Substitutions in an antibody Fv against a Penicillium spindle pole body component

An arginine at the start of a helix stood out in this site on the target, a spindle pole body component from Penicillium. In the starting Fv, aromatic and acidic side chains surrounded it. Every structure and binding effect below was computed, and none was measured.

Target sequence: MHLLEQFISLRYELIDSLTAWVNNSYFIPPEAMAIVLDKASQDISLYEDLGNGRFYYNCDQIKHILSFASHELRKKQRLTRDILRIMDNLVVRLRQLQIN

Starting Fv: VH: EVQLQESGPSLVKPSQTLSLTCSVTGDSNTRNELSWIRKFPGNKLEYMGYIFDERDIYYHPSLKSRISITRDTSKNQHYLQLSSVTTEDTATYYCANNGLEYWGEGTLVTVSA VL: DIVLTQSPATLSVTPGDSVSLSCRASQSVDEFLHWYQQKSHESPRLLIKYISFRMSGIPSRFSGSGSGTDFTLSINSVETEDFGMYFCQQDKTDLVTFGGGTKLEIK

Here is the predicted structure of the unmutated complex.
Amino acid sequence: MHLLEQFISLRYELIDSLTAWVNNSYFIPPEAMAIVLDKASQDISLYEDLGNGRFYYNCDQIKHILSFASHELRKKQRLTRDILRIMDNLVVRLRQLQIN
Amino acid sequence: EVQLQESGPSLVKPSQTLSLTCSVTGDSNTRNELSWIRKFPGNKLEYMGYIFDERDIYYHPSLKSRISITRDTSKNQHYLQLSSVTTEDTATYYCANNGLEYWGEGTLVTVSA
Amino acid sequence: DIVLTQSPATLSVTPGDSVSLSCRASQSVDEFLHWYQQKSHESPRLLIKYISFRMSGIPSRFSGSGSGTDFTLSINSVETEDFGMYFCQQDKTDLVTFGGGTKLEIK
């Protein structure tokens, strides 16, 4: 299915970007990373109906965490310990996200 | 993988300052968070605090008046200082990295007259 | 402070038994609940983070579940290397706390 393949790609790319950024392997400024987080939240909305209600709920949770991370990053203008924890949790949630 | 090793004296007298060093080696130190945890006799674990960077440091409230956590990034070392120790500070002291994923071997510090 | 209460304090089993270890939080810790193993003369080892995410290299016989204030570590078919102390830990806040531990010992 084209939408499923697009979602899998989105999820994989987002995990890679988050991991690389927190490990200093992806050098963009905090405001640019905040834009990446905002776009990811918008993009997940395109796919949240692919699965059942559990999948929709998990996508909704991830969107809220992405928006919160974006807000905190714009506020702090650097990687902080709290933002690192948010990013780590986000990666775990993305890895566990299943359409079935 | 990250490897951590605590070092310092194993015996400290009451009222002195306990000073420990954590040496960090391994394939990544780009996430520089370092925590200190101690384990009392009887298997009770107490989180003491962390340093993420010089602007992002946390201390356990009960220790805040006596504790200092610092680092030297050029040496990949982190330091714990705990002043005015009593026998109640006798514990095994550990350092651990981000998310407490990797822990050092621990060092037993006995506070005794 | 968020108090984590582990039960039972000691669990005596024969290898091959399946067991469940309980951790109860004094208030919700959301998903910020993690499990550690500490064998005699060793440092703690992170088994599971965020309730159910098993760390790399941890055998599949270990699993975590729960939500809010009630959490469980399950070990299917305990092996001889599994004996030791198990701790839950929360980091919802900067004031990180640990449970008192459950000792898993041979019957």

Numbering runs sequentially along each chain. Binder residues are marked VH or VL, and unmarked residues are the target's. The parent is the best design at the time of each step.

Step 1 made VH D56->M and VL Y50->I, and the model said they greatly weakened the interface. In the parent, VH D56 in CDR-H2 hydrogen-bonded to the backbone of R81, while VL Y50 in CDR-L2 hydrogen-bonded to D88 and lay against D88, N89 and V92. Neither new side chain suits those bonds, but the variant could not be placed reliably, so the cause remained uncertain.

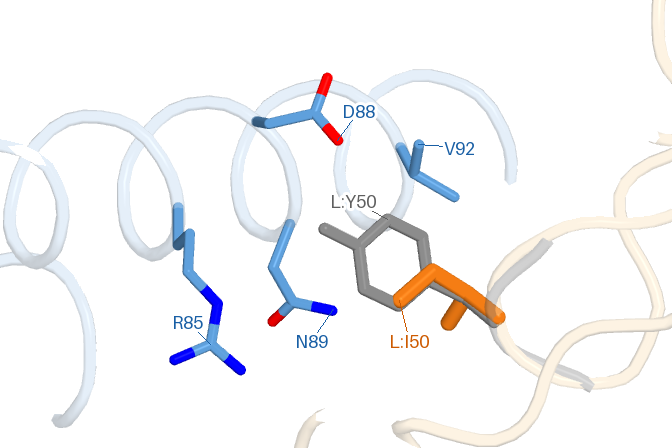
VL Y50->I, overlaid on the parent's pose, with the old side chain gray, the new one orange and target R85, D88, N89 and V92 blue. Dashes in these pictures mark polar contacts in a single prediction; the text follows the consensus of the predictions, so the two can differ.

Step 2 made VH R55->L and VL D94->E, with a favorable predicted effect on binding. VH R55 in CDR-H2 had pressed its positive charge against R78, and leucine kept the contact without the charge. In CDR-L3, VL E94 lost the aspartate's salt bridge to R81 and stayed near the acidic D82. Relief of repulsion at R78 is a plausible explanation, though neither substitution was tested alone. Both were carried forward.

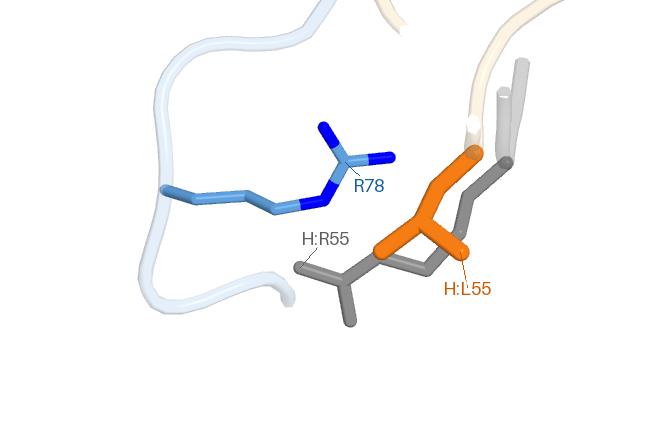
VH R55->L beside target R78.

In step 3, VH R31->K and VH L55->Y left the modelled hold on the target looser than the parent's. VH R31 in CDR-H1 had grazed N24, whereas lysine found no lasting partner. VH Y55 traded leucine's packing against R78 for a hydrogen bond through its own backbone. Either loss could have mattered.

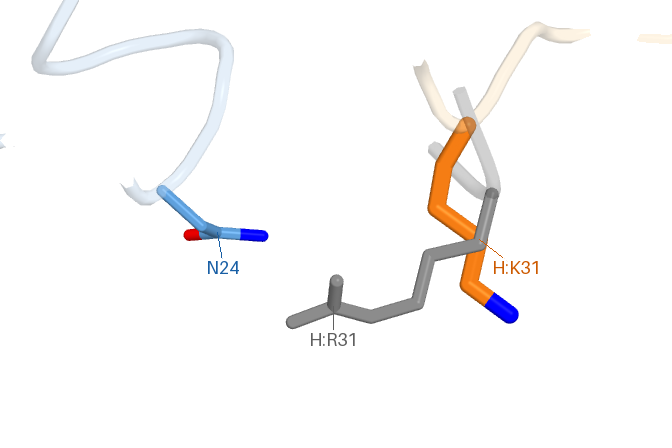
VH R31->K near target N24.

For step 4, VL K49->R, the prediction was that binding went down. This framework lysine had formed a salt bridge with D88, but arginine rested on V92 instead. Keeping the charge was apparently not enough when the longer side chain settled away from its partner.

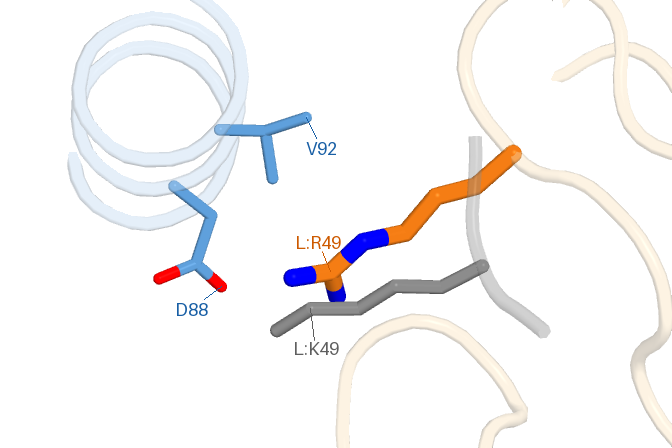
VL K49->R with target D88 and V92.

Step 5 made VH N32->T and VL Y50->P, which the model said weakened the interface. VH N32 had no stable contact, and threonine only brushed L84. Proline still met V92 but gave up the tyrosine's contacts with D88 and N89. VL K49 also lost D88 and VL F53 lost V92, suggesting a wider disturbance around CDR-L2.

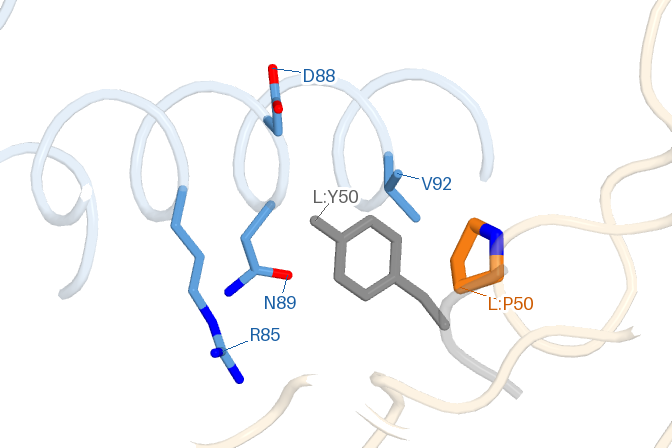
VL Y50->P with target R85, D88, N89 and V92.

Step 6 made VH F52->I and VL D91->Q, and the computed effect on binding was unfavorable. The ring of VH F52 in CDR-H2 had covered L79, T80, R81 and L84, while isoleucine reached only R81 and L84. In CDR-L3, VL Q91 replaced faint contacts with packing on R81 and a backbone hydrogen bond to R85. Elsewhere, VH D56 paired with R78, and VH E101 approached the similarly charged D88. Lost coverage and new repulsion may have outweighed the gains.

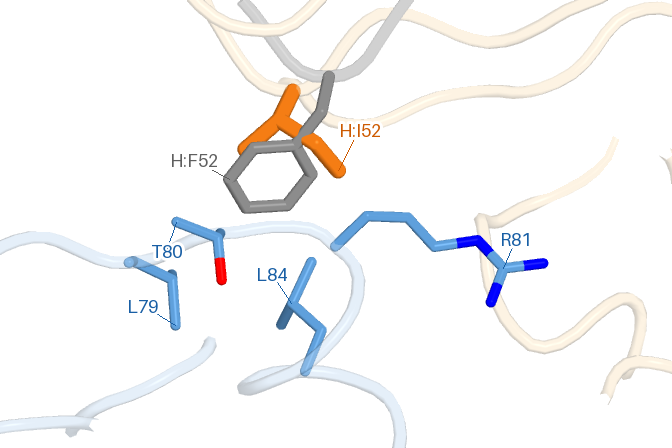
VH F52->I with target L79, T80, R81 and L84.

In step 7, VH D53->G loosened the predicted hold. Glycine removed this CDR-H2 residue's salt bridge to R78 and made no steady contact of its own. VH D56 formed a bridge to R78 instead, which seemingly did not make up the loss.

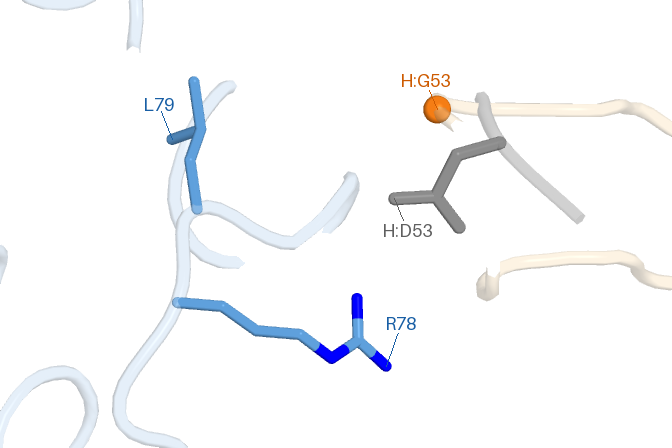
VH D53->G beside target R78 and L79.

For step 8, VH F52->E and VH L55->I, predicted binding was far down. Isoleucine lay against R78 as leucine had, but glutamate kept only R81 from the ring's broad footprint. Although an acid might seem suited to an arginine-rich site, this position appeared to need a large nonpolar face. A new salt bridge from VH D56 to R78 did not rescue the variant.

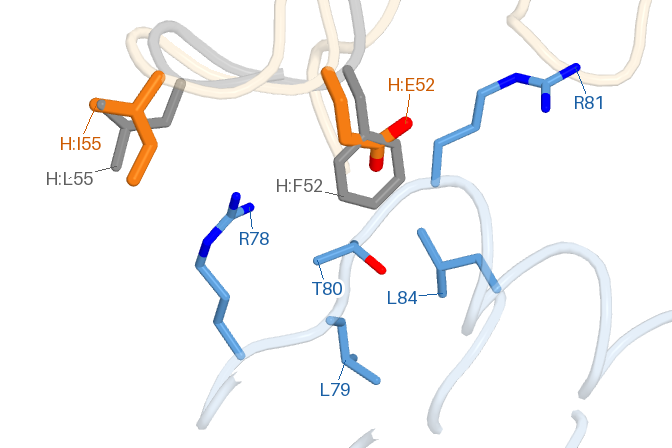
VH F52->E and VH L55->I with target R78, L79, T80, R81 and L84.

Step 9 made VH R31->I and VH E33->S in CDR-H1, and the model said the interface was about as strong as before. Isoleucine lost the light touch on N24, and serine barely reached R81, where glutamate had formed salt bridges with R81 and R85. New packing of VH N32 against L84 may have compensated, but the contacts did not fully explain the tolerance. The parent was retained.

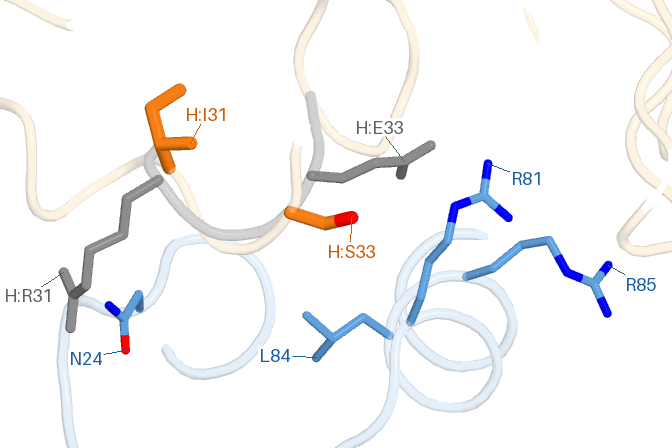
VH R31->I and VH E33->S with target N24, R81, L84 and R85.

Step 10 made VH R31->A and VL D91->T, with a strongly unfavorable predicted effect on binding. In the parent, VH R31 only skimmed N24, and VL D91 only skimmed R81 and R85. The variant had no trustworthy bound arrangement, and those faint contacts did not explain so large a drop.

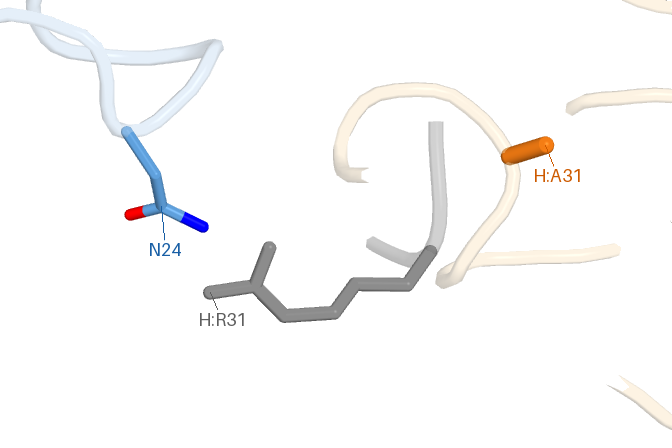
VH R31->A near target N24, with the variant overlaid on the parent's pose.

In step 11, VH N32->M and VL E31->H left the computed hold looser. Neither VH residue engaged the target steadily. VL E31 in CDR-L1 had hydrogen-bonded to N89, packed against it and formed a salt bridge with R93. Histidine touched and hydrogen-bonded to R93 but lost N89 and the charge pairing, probably the costlier change.

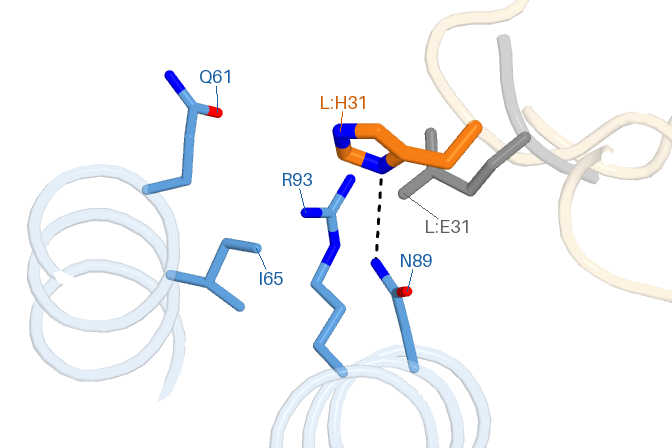
VL E31->H with target Q61, I65, N89 and R93.

For step 12, VL Y50->K and VL F53->R, the prediction was that binding fell sharply. These CDR-L2 rings had lined the helix, VL Y50 along D88, N89 and V92, and VL F53 along V92, R95 and Q96. No reliable pose emerged for the variant. Exchanging rings for positive charges near the target's arginines may have both removed packing and added repulsion.

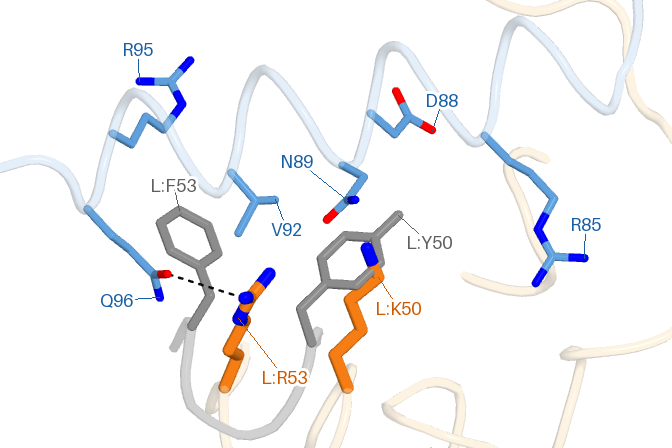
VL Y50->K and VL F53->R with target R85, D88, N89, V92, R95 and Q96.

Step 13 made VH E33->D and VL Y50->L, which the model said greatly weakened the interface. The shorter acid lost the salt bridges to R81 and R85. Leucine retained only V92, and VL K49 again parted from D88. Since step 9 had tolerated losing the VH E33 bridges, the missing tyrosine was the likelier cause, though this was not isolated.

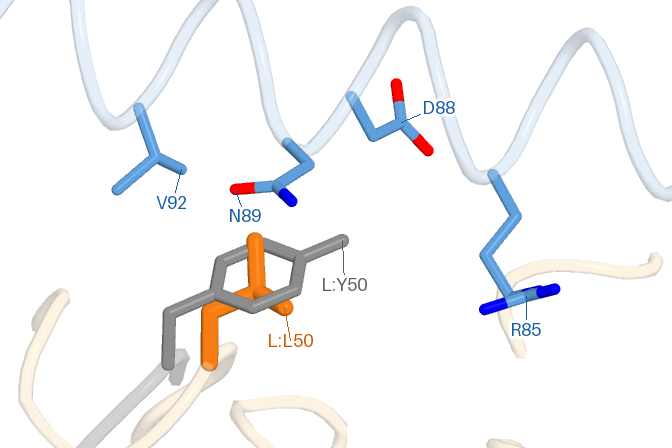
VL Y50->L with target R85, D88, N89 and V92.

Step 14 made VH L55->F, and the computed effect on binding was roughly neutral. Phenylalanine only grazed R78, where leucine had packed against it. Close packing here therefore seemed to matter little, consistent with charge removal having helped in step 2. Leucine stayed in the parent.

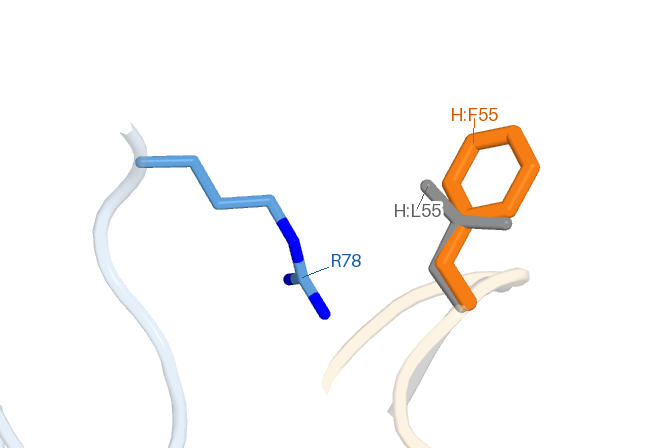
VH L55->F beside target R78.

In step 15, VL F53->I left the predicted grip looser than the parent's. Isoleucine kept V92 and Q96 but no longer reached R95. A flat ring probably covered this stretch of helix better than a smaller, branched side chain.

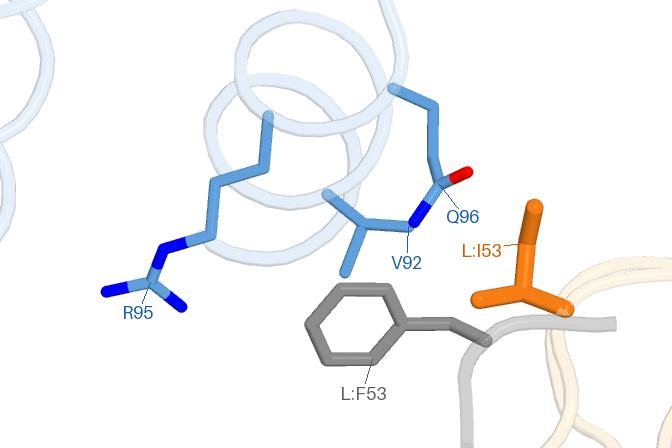
VL F53->I with target V92, R95 and Q96.

For step 16, VH D53->H, modelled binding dropped steeply. Histidine gave up the salt bridge to R78 and instead lay against Y26 and hydrogen-bonded to it. Together with step 7, this pointed to a need for the negative charge, although the contacts did not show why histidine cost more than glycine.

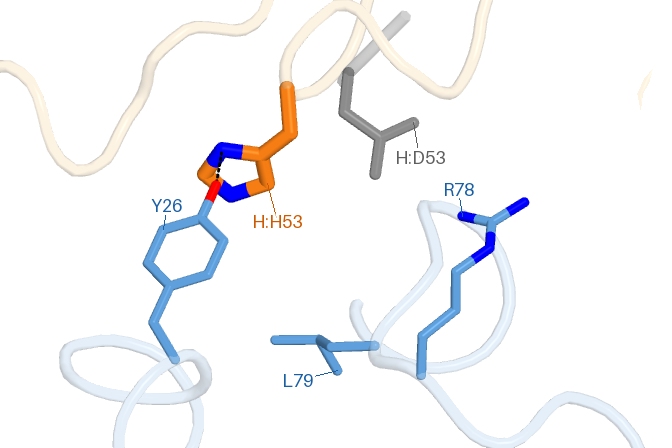
VH D53->H with target Y26, R78 and L79.

Step 17 made VL E31->D and VL T93->S, and the model said they strengthened the interface. VL D31 lost N89 but kept the salt bridge to R93 and now packed against it. VL S93 in CDR-L3 brushed R81 and D82, where threonine had made no lasting contact. VL F32 also gained packing on I86, and VL Y50 a hydrogen bond to the backbone of N89. The smaller side chains may have let VL seat more closely. Both were carried forward.

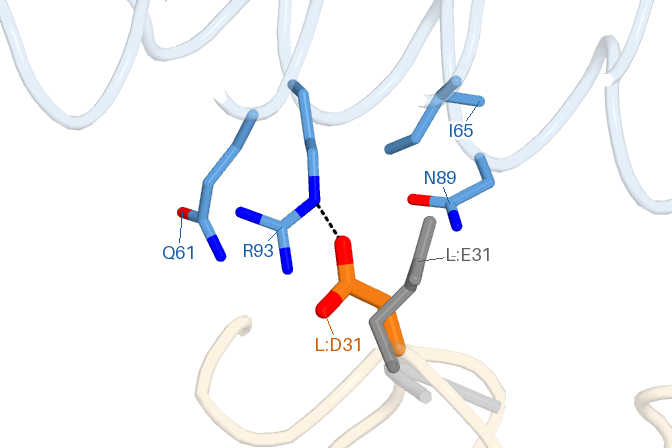
VL E31->D with target Q61, I65, N89 and R93, the earlier binder overlaid on the variant's pose.

Step 18 made VL S52->N, with a favorable predicted effect on binding. This CDR-L2 serine had no steady partner, whereas asparagine hydrogen-bonded to R93 and Q96, presumably because its amide reached farther. Nearby, VL D31 and VL F53 stopped packing against R93, while VL D31 settled on N89 and VL F32 on R85. The substitution was kept.

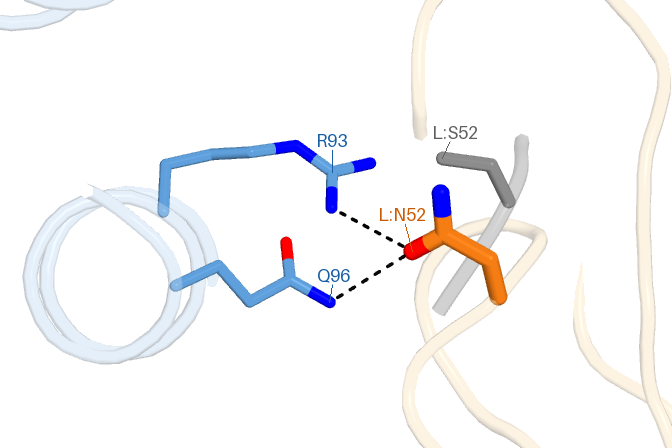
VL S52->N with target R93 and Q96.

The best design overall came from step 18 and was predicted to bind far better than the start. It carried VH R55->L, VL E31->D, VL S52->N, VL T93->S and VL D94->E, and its interface was modelled with confidence.

Final Fv: VH: EVQLQESGPSLVKPSQTLSLTCSVTGDSNTRNELSWIRKFPGNKLEYMGYIFDELDIYYHPSLKSRISITRDTSKNQHYLQLSSVTTEDTATYYCANNGLEYWGEGTLVTVSA VL: DIVLTQSPATLSVTPGDSVSLSCRASQSVDDFLHWYQQKSHESPRLLIKYINFRMSGIPSRFSGSGSGTDFTLSINSVETEDFGMYFCQQDKSELVTFGGGTKLEIK

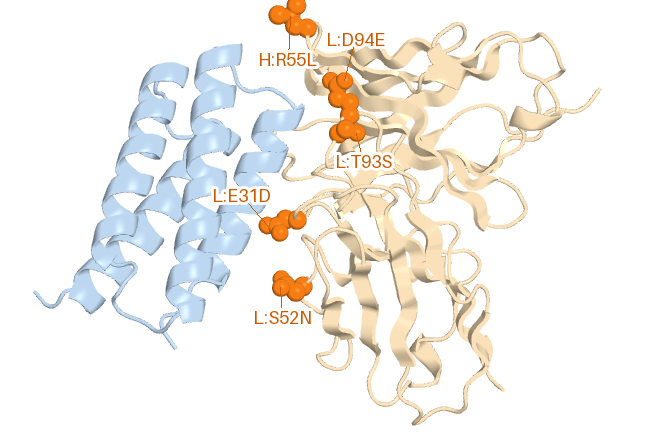
The whole final complex, with the target pale blue, the binder pale orange and side chains that differ from the start as orange spheres.

Around the target's R78 to R81, the predictions favored an acid at VH 53 to pair with R78, an aromatic ring at VH 52 across L79, T80 and R81, and a nonpolar residue such as leucine or phenylalanine at VH 55. In the final model, VH Y50 and VH D56 also held R81, VH E33 paired with R85, and VH R31 reached W21, N24 and L79, though the latter two had earlier been replaced together at little cost.

Along the helix from R85 to Q96, the predictions favored lysine at VL 49 and tyrosine at VL 50 for D88, an acid at VL 31 for R93, asparagine at VL 52 for R93 and Q96, and phenylalanine at VL 53 over V92 and Q96, with VL F32 adding packing. They argued against replacing the rings at VH 52, VL 50 and VL 53 with aliphatic or charged side chains, breaking the salt bridges to R78, D88 or R93, and probably placing a positive charge beside R78.